# Design review: a nanobody against an Lrp/AsnC family transcriptional regulator

The target was an Lrp/AsnC family transcriptional regulator.

Target sequence: MQSGNDSRMRAFILVHARPGKASGLAEQIRKIRGITAADAVTGDYDIIAVCEVADVKALGDLILDGLHRVEGIDKTSTCIVVG

Starting nanobody (VHH), numbered sequentially along the chain: EVQLVESGGGLVQPGGSLTLSCAASGFISSLSALAWYRQAPGKKRELVAGISSDGSTKYMDSVKGRFTISRDNAKNSVYLQMNSLRAEDTAVYYCAAWAPEEYRPGIYDYYWGQGTLVTVSS

Co-folded model of the target and the binder:
């Protein structure tokens, strides 16, 4: 891929599912425009998703307009890639 | 920790108006994106209106021209002005925020209010 000092932003989205709601959630998250991967994981979170968007505004739009539409998501924490 | 509290819901006749308010306690910055969602009984939650960190707004099609989202940074508040209300606008309305953490601003969390009921009925 062409060099990444450009306008592209990558972030990891750490997802807590509501109790009993994790099944099939990663598959639903993968369908959101801008999500490049989503996997159910072990540990403190239920799913880690990867997204690629133009900037912080687009990331916020993806979270509020995309991710919040998915049934079963309790909380998210978004970690923006810096290196 | 950010907490969001909605208010302003109530019973209103078709064609009427309401203003919903959402007060945030805790850290909210100009980098935050704010939104109103609604959920009617037996239906999925839907995004009603959003205001991005750069101030741009978006609305679901059925409320365009009738609803206006705004924010007051001095009061840590977001508002939804609802005009020309219809029966199908009946729902619990929820405030949400996507905001950077105060001490780790490269990390963004989202927060969700408890909701306020709007009933549009003659």
């Amino acid at each position: 891929m062409q060099s990444g000092n450009d306008s592209r932003m990558r972030a990891f989205i750490l997802v807590h599912a509501r109790p009993g709601k994790a099944s099939g959630l990663a598959e639903q998250i993968r369908k959101i425009r801008g999500i490049t991967a989503a996997d159910a994981v072990t540990g403190d979170y239920d799913i880690i998703a990867v997204c690629e968007v133009a900037d912080v505004k687009a990331l916020g739009d993806l979270i509020l307009d995309g991710l919040h539409r998915v049934e079963g998501i309790d909380k998210t924490s978004t970690c923006i890639v810096v290196g | 920790e950010v907490q969001l509290v909605e208010s302003g819901g109530g019973l209103v006749q078709p064609g009427g108006s309401l203003t919903l308010s959402c007060a945030a306690s805790g850290f909210i910055s100009s980098l935050s994106a704010l939104a109103w969602y609604r959920q009617a009984p037996g239906k999925k939650r839907e995004l009603v209106a959003g205001i991005s960190s750069d101030g741009s707004t978006k609305y679901m099609d059925s409320v365009k021209g009738r609803f206006t989202i705004s924010r007051d940074n001095a009061k840590n508040s977001v508002y939804l002005q609802m005009n020309s209300l219809r029966a199908e606008d009946t729902a619990v309305y929820y405030c949400a925020a996507w905001a950077p953490e105060e001490y780790r601003p490269g990390i963004y969390d989202y927060y969700w209010g408890q909701g306020t009921l709007v009933t549009v009925s003659s």

All structures and binding effects described here were predicted by computation, and none was measured.

## 1. L34Q/Y110R

The binder was altered by L34Q/Y110R, and its predicted grip on the target loosened. In the starting design, L34 of CDR1 grazed target L64, and Y110 of CDR3 rested against target H68. The variant could not be placed reliably on the target, so its contacts were unknown and neither mutation could be singled out. The starting design remained the parent sequence.

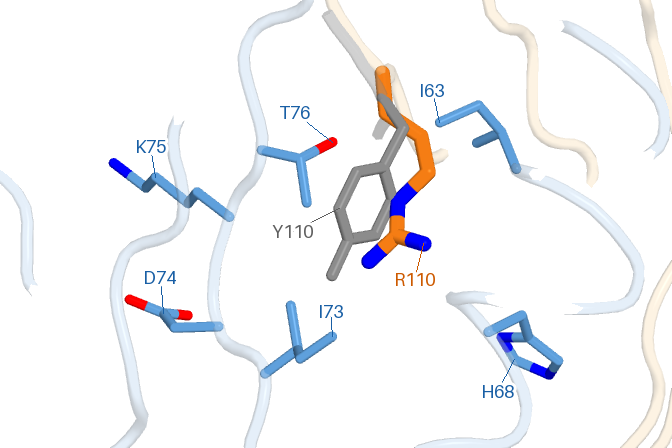
Y110R near target I63, H68 and T76, with the old side chain in gray, the new one in orange and target residues in blue. These views use one predicted model apiece and draw its polar contacts as dashes; a bond that most other predictions lack is treated as absent in the text.

## 2. D54G

In silico, D54G sharply lowered affinity for the target. D54, in CDR2, had lain against target K57, and the glycine variant had no dependable binding pose. Losing an acidic side chain beside a lysine may have mattered, as may the added flexibility of the loop. The mutation was dropped.

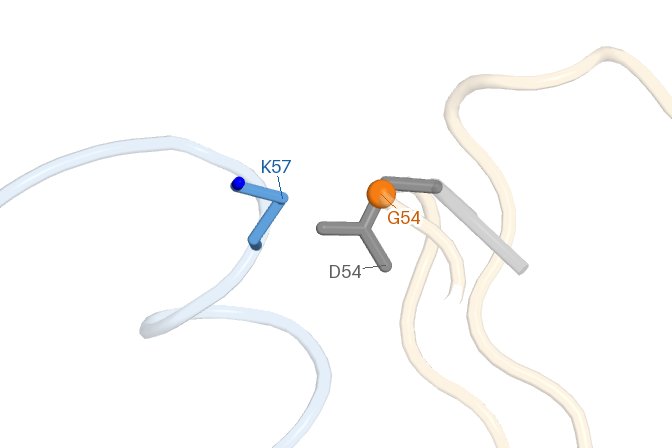
D54G beside target K57.

## 3. S53T/K58R

With S53T/K58R, the binder was predicted to grip the target far better. Both positions lie in CDR2. K58 had formed a salt bridge with target D65, whereas R58 bridged to both D61 and D65, plausibly because its broad charged group could span acids one helical turn apart. T53 lightly touched target V56 and K57, where S53 had made no stable contact. Either mutation could have supplied the gain, and both entered the parent sequence.

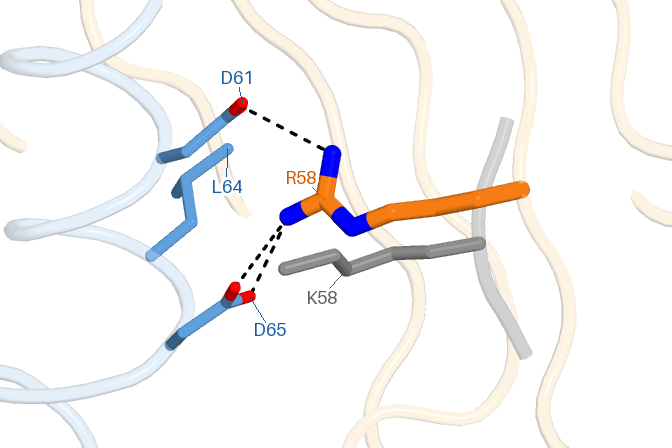
K58R with target D61, L64 and D65.

## 4. A33Y/D54L

The A33Y/D54L variant engaged the target far less strongly in the model than the parent sequence did. A33 of CDR1 had sat against target L64, and binder D54 against target K57. Tyrosine may have been too large for the alanine's space, and leucine removed a charge near the lysine, but no reliable pose emerged to support either idea. Neither mutation was kept.

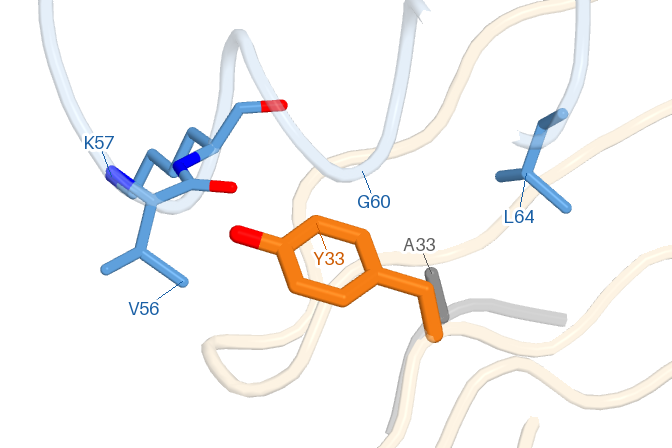
A33Y with target V56, K57, G60 and L64.

## 5. S52W/G106Y

S52W/G106Y was introduced, and the binder's computed hold became much looser. In CDR2, S52 had contacted target K57 and hydrogen-bonded to target D61. W52 lay across target V56, K57 and G60 but lacked that bond. In CDR3, G106 had only skimmed target T78 to I80, while Y106 made a backbone hydrogen bond with target I80 and leaned on V82.

Binder D54 and S56 also gained polar contacts with target K57, so the added contacts did not explain the decline. Losing the serine's bond or accommodating bulky rings may have outweighed them. The parent sequence was retained.

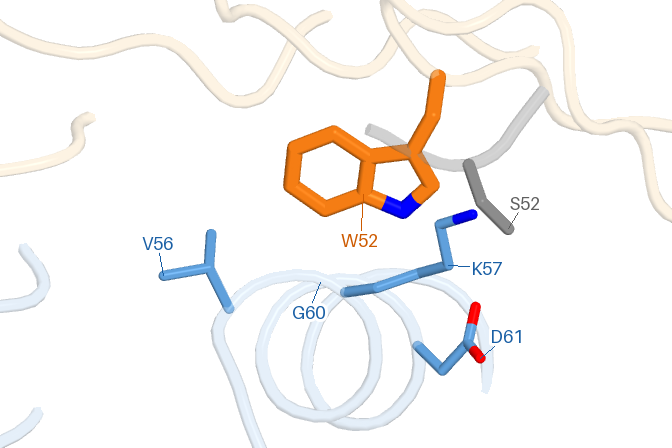
S52W with target V56, K57, G60 and D61.

## 6. T53S/I107S

By computation, T53S/I107S was expected to lower affinity greatly. At binder position 53, serine kept a light touch on target K57 but lost V56. At position 107 in CDR3, serine still brushed target T78 and C79 but no longer S77, and binder G106 gained a backbone hydrogen bond with target I80. Both mutations removed nonpolar bulk, although such small contact changes hardly accounted for the size of the loss. The variant was set aside.

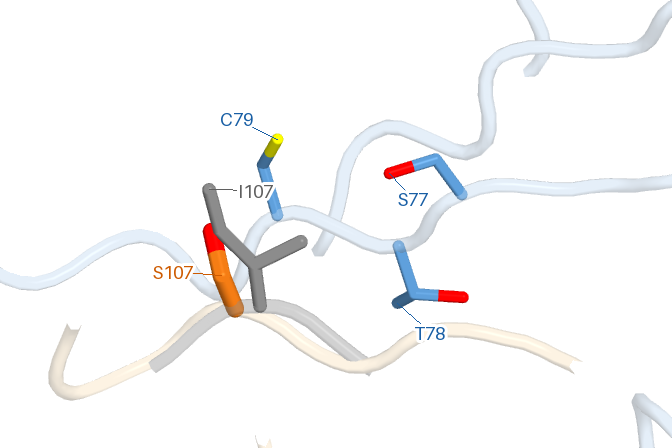
I107S with target S77, T78 and C79.

## 7. S52K/R58N

With S52K/R58N, the binder's modelled grip was far worse. The mutations removed the serine that bonded to target D61 and the arginine that paired with target D61 and D65. No trustworthy pose was found, so there was no evidence that the new lysine could take over either role. The parent sequence stayed as it was.

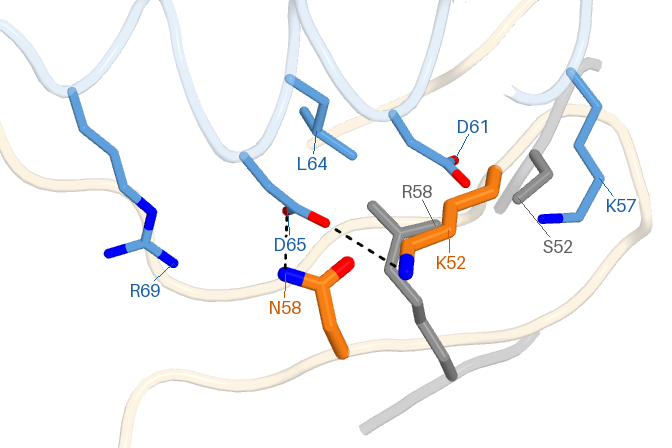
S52K/R58N with target K57, D61, L64, D65 and R69.

## 8. Y110T

The Y110T variant was predicted to engage the target more strongly than the parent sequence did. Y110 had covered target I63, L64 and H68 while pairing backbone to backbone with target T76. T110 kept the H68 contact and the pairing, and added hydrogen bonds to the backbone and side chain of T76. Its short reach probably put a hydroxyl where this target strand could use it.

In the framework, R45 gained a hydrogen bond to the backbone of target H68 but approached the like charge of target R18. Binder L47 regained contact with target D65, and binder Y37 lost its packing against target L64. Y110T was carried forward.

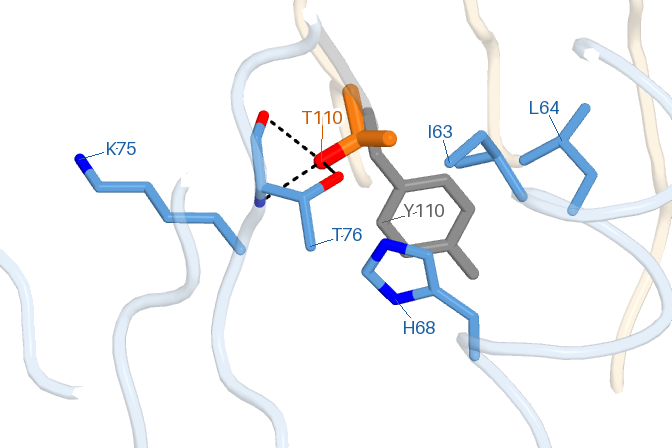
Y110T with target I63, L64, H68, K75 and T76.

## 9. Y108H

The binder was changed by Y108H, which weakened its predicted grip. This CDR3 position kept its backbone hydrogen bond with target T78, but histidine lost the tyrosine's contact with target I80. The smaller, more polar ring was probably a poorer partner for isoleucine. Y108 was retained.

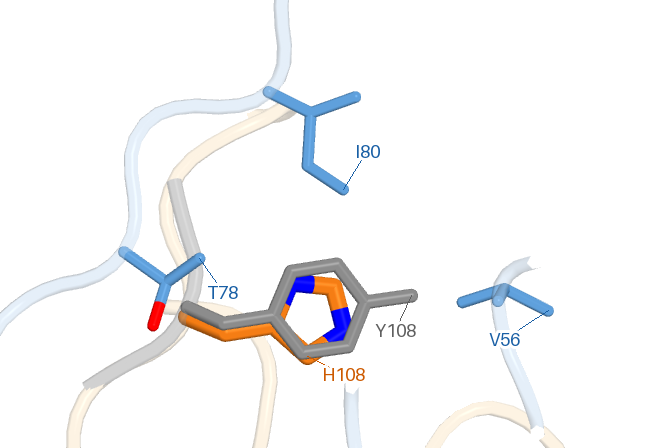
Y108H with target V56, T78 and I80.

## 10. R58E/I107S

In silico, R58E/I107S reduced affinity by a wide margin. The salt bridge from R58 to target D65 gave way to a glancing contact between acids, which would be expected to repel. As in variant 6, S107 lost its touch on target S77 and binder G106 bonded to the backbone of target I80. Both variants carrying I107S fared badly, so charge alone could not be blamed. Neither mutation was adopted.

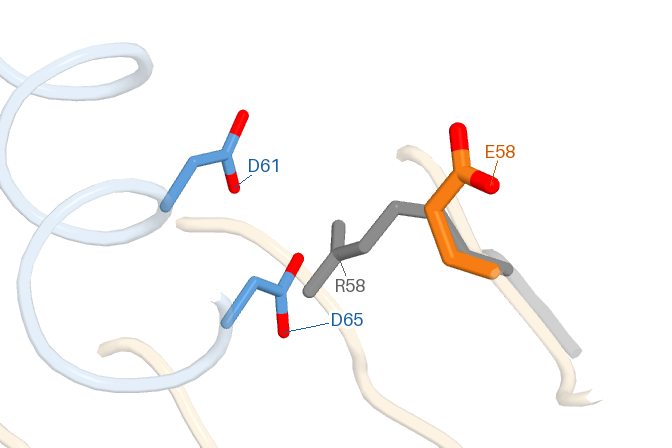
R58E with target D61 and D65.

## 11. T53W/D54Y

With T53W/D54Y, the binder was computed to hold the target far less well. T53 had grazed target V56 and K57, and D54 had rested on that same lysine. Adjacent aromatic residues may have crowded this part of CDR2, but the modelled complex was too uncertain to show it. The parent sequence was unchanged.

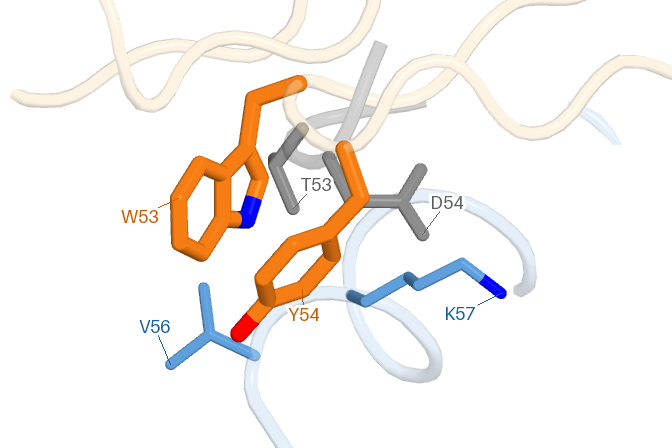
T53W/D54Y with target V56 and K57.

## 12. D54G/R58K

The D54G/R58K variant was predicted to engage the target less strongly than the parent sequence did. G54 kept only a faint contact with target K57. K58 formed salt bridges with target D61 and D65, whereas R58 in this parent sequence had both bridged to and packed against D65. Since ion pairing survived and D54G alone had hurt in variant 2, glycine was the likelier cause. Both mutations were discarded.

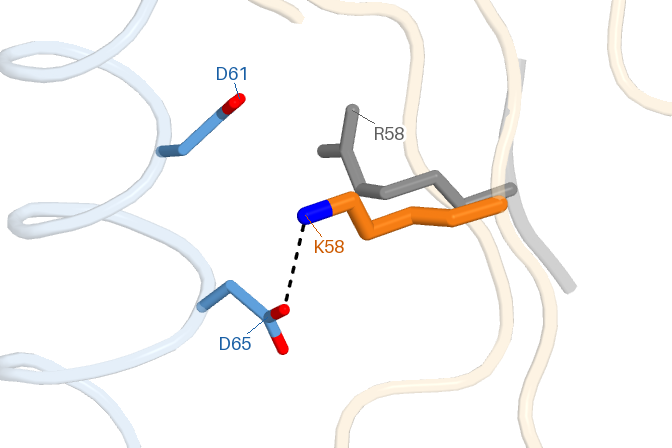
R58K with target D61 and D65.

## 13. D54Y/R58K

The binder was altered by D54Y/R58K, and its modelled grip loosened greatly. Y54 still lay against target K57, and K58 preserved the arginine's contacts with target D65. Elsewhere, binder S52 lost its hydrogen bond to target D61, while binder G106 gained one with target I80. This variant differed from the previous one only at position 54, suggesting that tyrosine disturbed CDR2 more than glycine had. It was not carried forward.

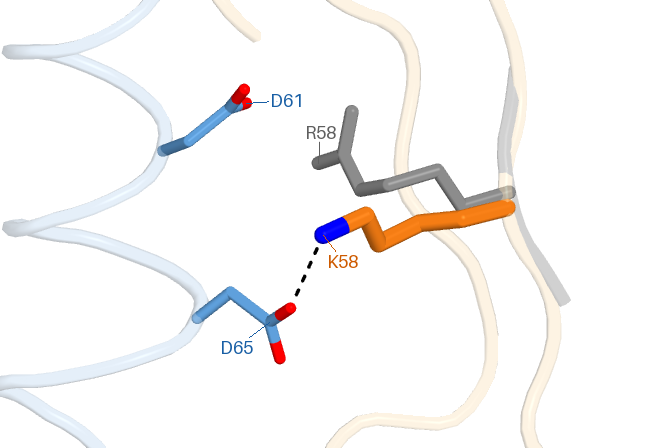
R58K beside target D61 and D65.

## 14. R58N/D109H

By computation, R58N/D109H was expected to raise affinity. N58 gave up the salt bridge with target D65 and made no lasting contact, while H109 in CDR3 hydrogen-bonded to target S77 just as D109 had. Binder G106 gained the backbone bond with target I80. Binder R45 lost its bond to target H68, and binder T110 its bond to the side chain of target T76.

These contacts did not readily explain the gain, since the G106 bond had also appeared in poorer variants. Removing a negative charge beside the target strand may have helped, but D109H was never tested alone. Both mutations joined the parent sequence.

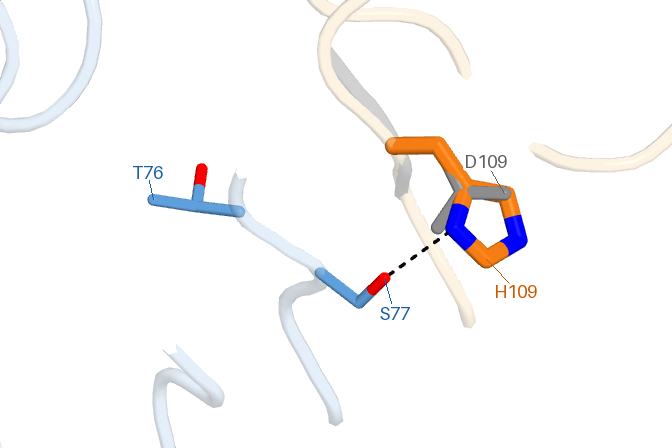
D109H with target T76 and S77.

## 15. S52Y

With S52Y, the binder was predicted to grip the target far worse. Y52 stayed against target K57 but lost the hydrogen bond to target D61, and a restored bond between binder T110 and target T76 did not compensate. This single mutation suggested that position 52 needed a small side chain with a hydroxyl near the backbone, consistent with the tryptophan and lysine variants. S52 was kept.

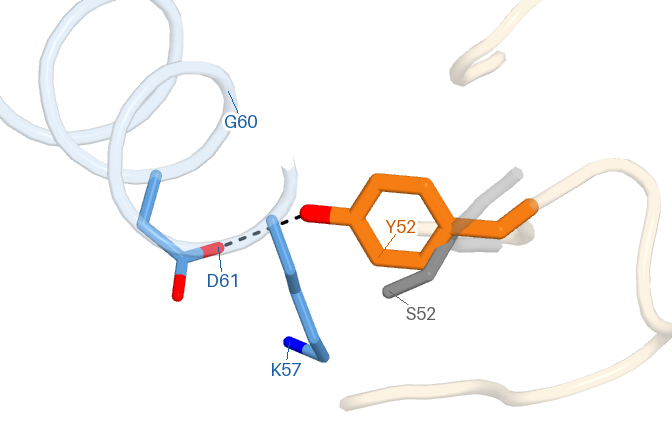
S52Y with target K57, G60 and D61, the old binder laid onto the new pose.

## 16. T110Y

The T110Y variant engaged the target far less strongly in the model than the parent sequence did. Tyrosine contacted target L64 and H68 and kept the backbone pairing with T76, but lost the threonine's hydrogen bonds to H68 and the T76 backbone. Binder L47 and W112 also lost contact with target R69 and H68, respectively, although binder R45 regained its bond to H68. As in variant 8, close polar contacts appeared to be worth more here than aromatic bulk. T110 stayed.

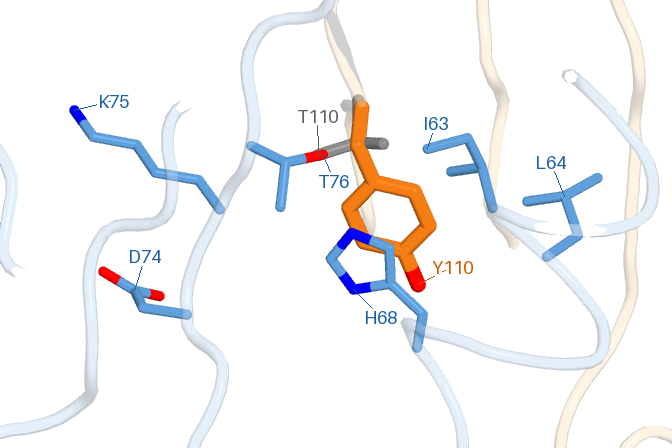
T110Y with target I63, L64, H68 and T76.

## 17. S52M/N58D

S52M/N58D was introduced, and the binder's predicted hold weakened. M52 contacted target K57 but could not replace the serine's bond to target D61. D58, like N58, made no stable contact, though it brought negative charge toward the acidic face of the target helix. Binder T53 settled against target V56, while binder L47 lost target R69. The effects of the mutations could not be separated, and neither was kept.

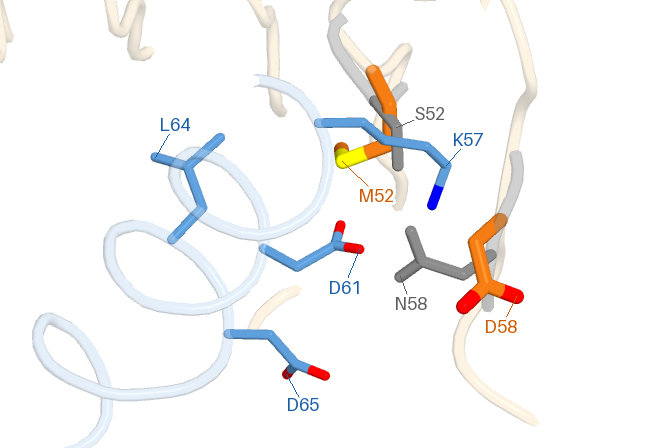
S52M/N58D with target K57, D61, L64 and D65.

## The resulting design and what the target favored

Variant 14 was the best overall. It differed from the start by S53T/K58N/D109H/Y110T and was predicted to bind far better, with a confidently modelled interface.

Final sequence: EVQLVESGGGLVQPGGSLTLSCAASGFISSLSALAWYRQAPGKKRELVAGISTDGSTNYMDSVKGRFTISRDNAKNSVYLQMNSLRAEDTAVYYCAAWAPEEYRPGIYHTYWGQGTLVTVSS

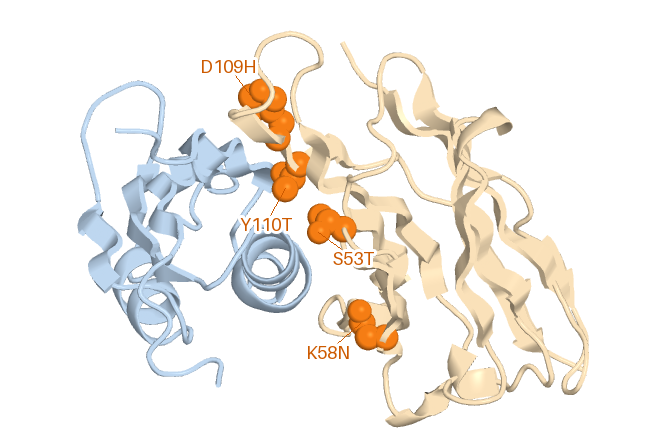
The whole final complex, with the target in pale blue, the binder in pale orange and side chains that differ from the start as orange spheres.

The predictions favored a CDR3 running along the target strand from T76 to I80, held by backbone hydrogen bonds from binder G106, Y108 and T110. Single mutations supported a short hydroxyl-bearing threonine over tyrosine at 110, and tyrosine over histidine at 108 to cover target I80. Binder W98 lay between helix and strand, contacting target V56, L59, G60, I63, L64 and T78, while framework Y37, L47 and W112 met the helical face. These four residues were never varied, so their importance rested on the structures alone.

In CDR2, the predictions favored a small serine at 52 to bond with target D61, and aspartate at 54 beside target K57. Binder T53 and H109 belonged to improved variants, and I107 was replaced only in poorer ones, but none was tested alone. A salt bridge from binder position 58 was dispensable, at least alongside H109.

The changes to avoid, on these predictions, were larger residues at binder position 52, replacement of D54 and, less certainly, acids at 58 or bulky rings at 33 and 53. Well-placed hydrogen bonds from small side chains generally fared better than extra contact from large ones.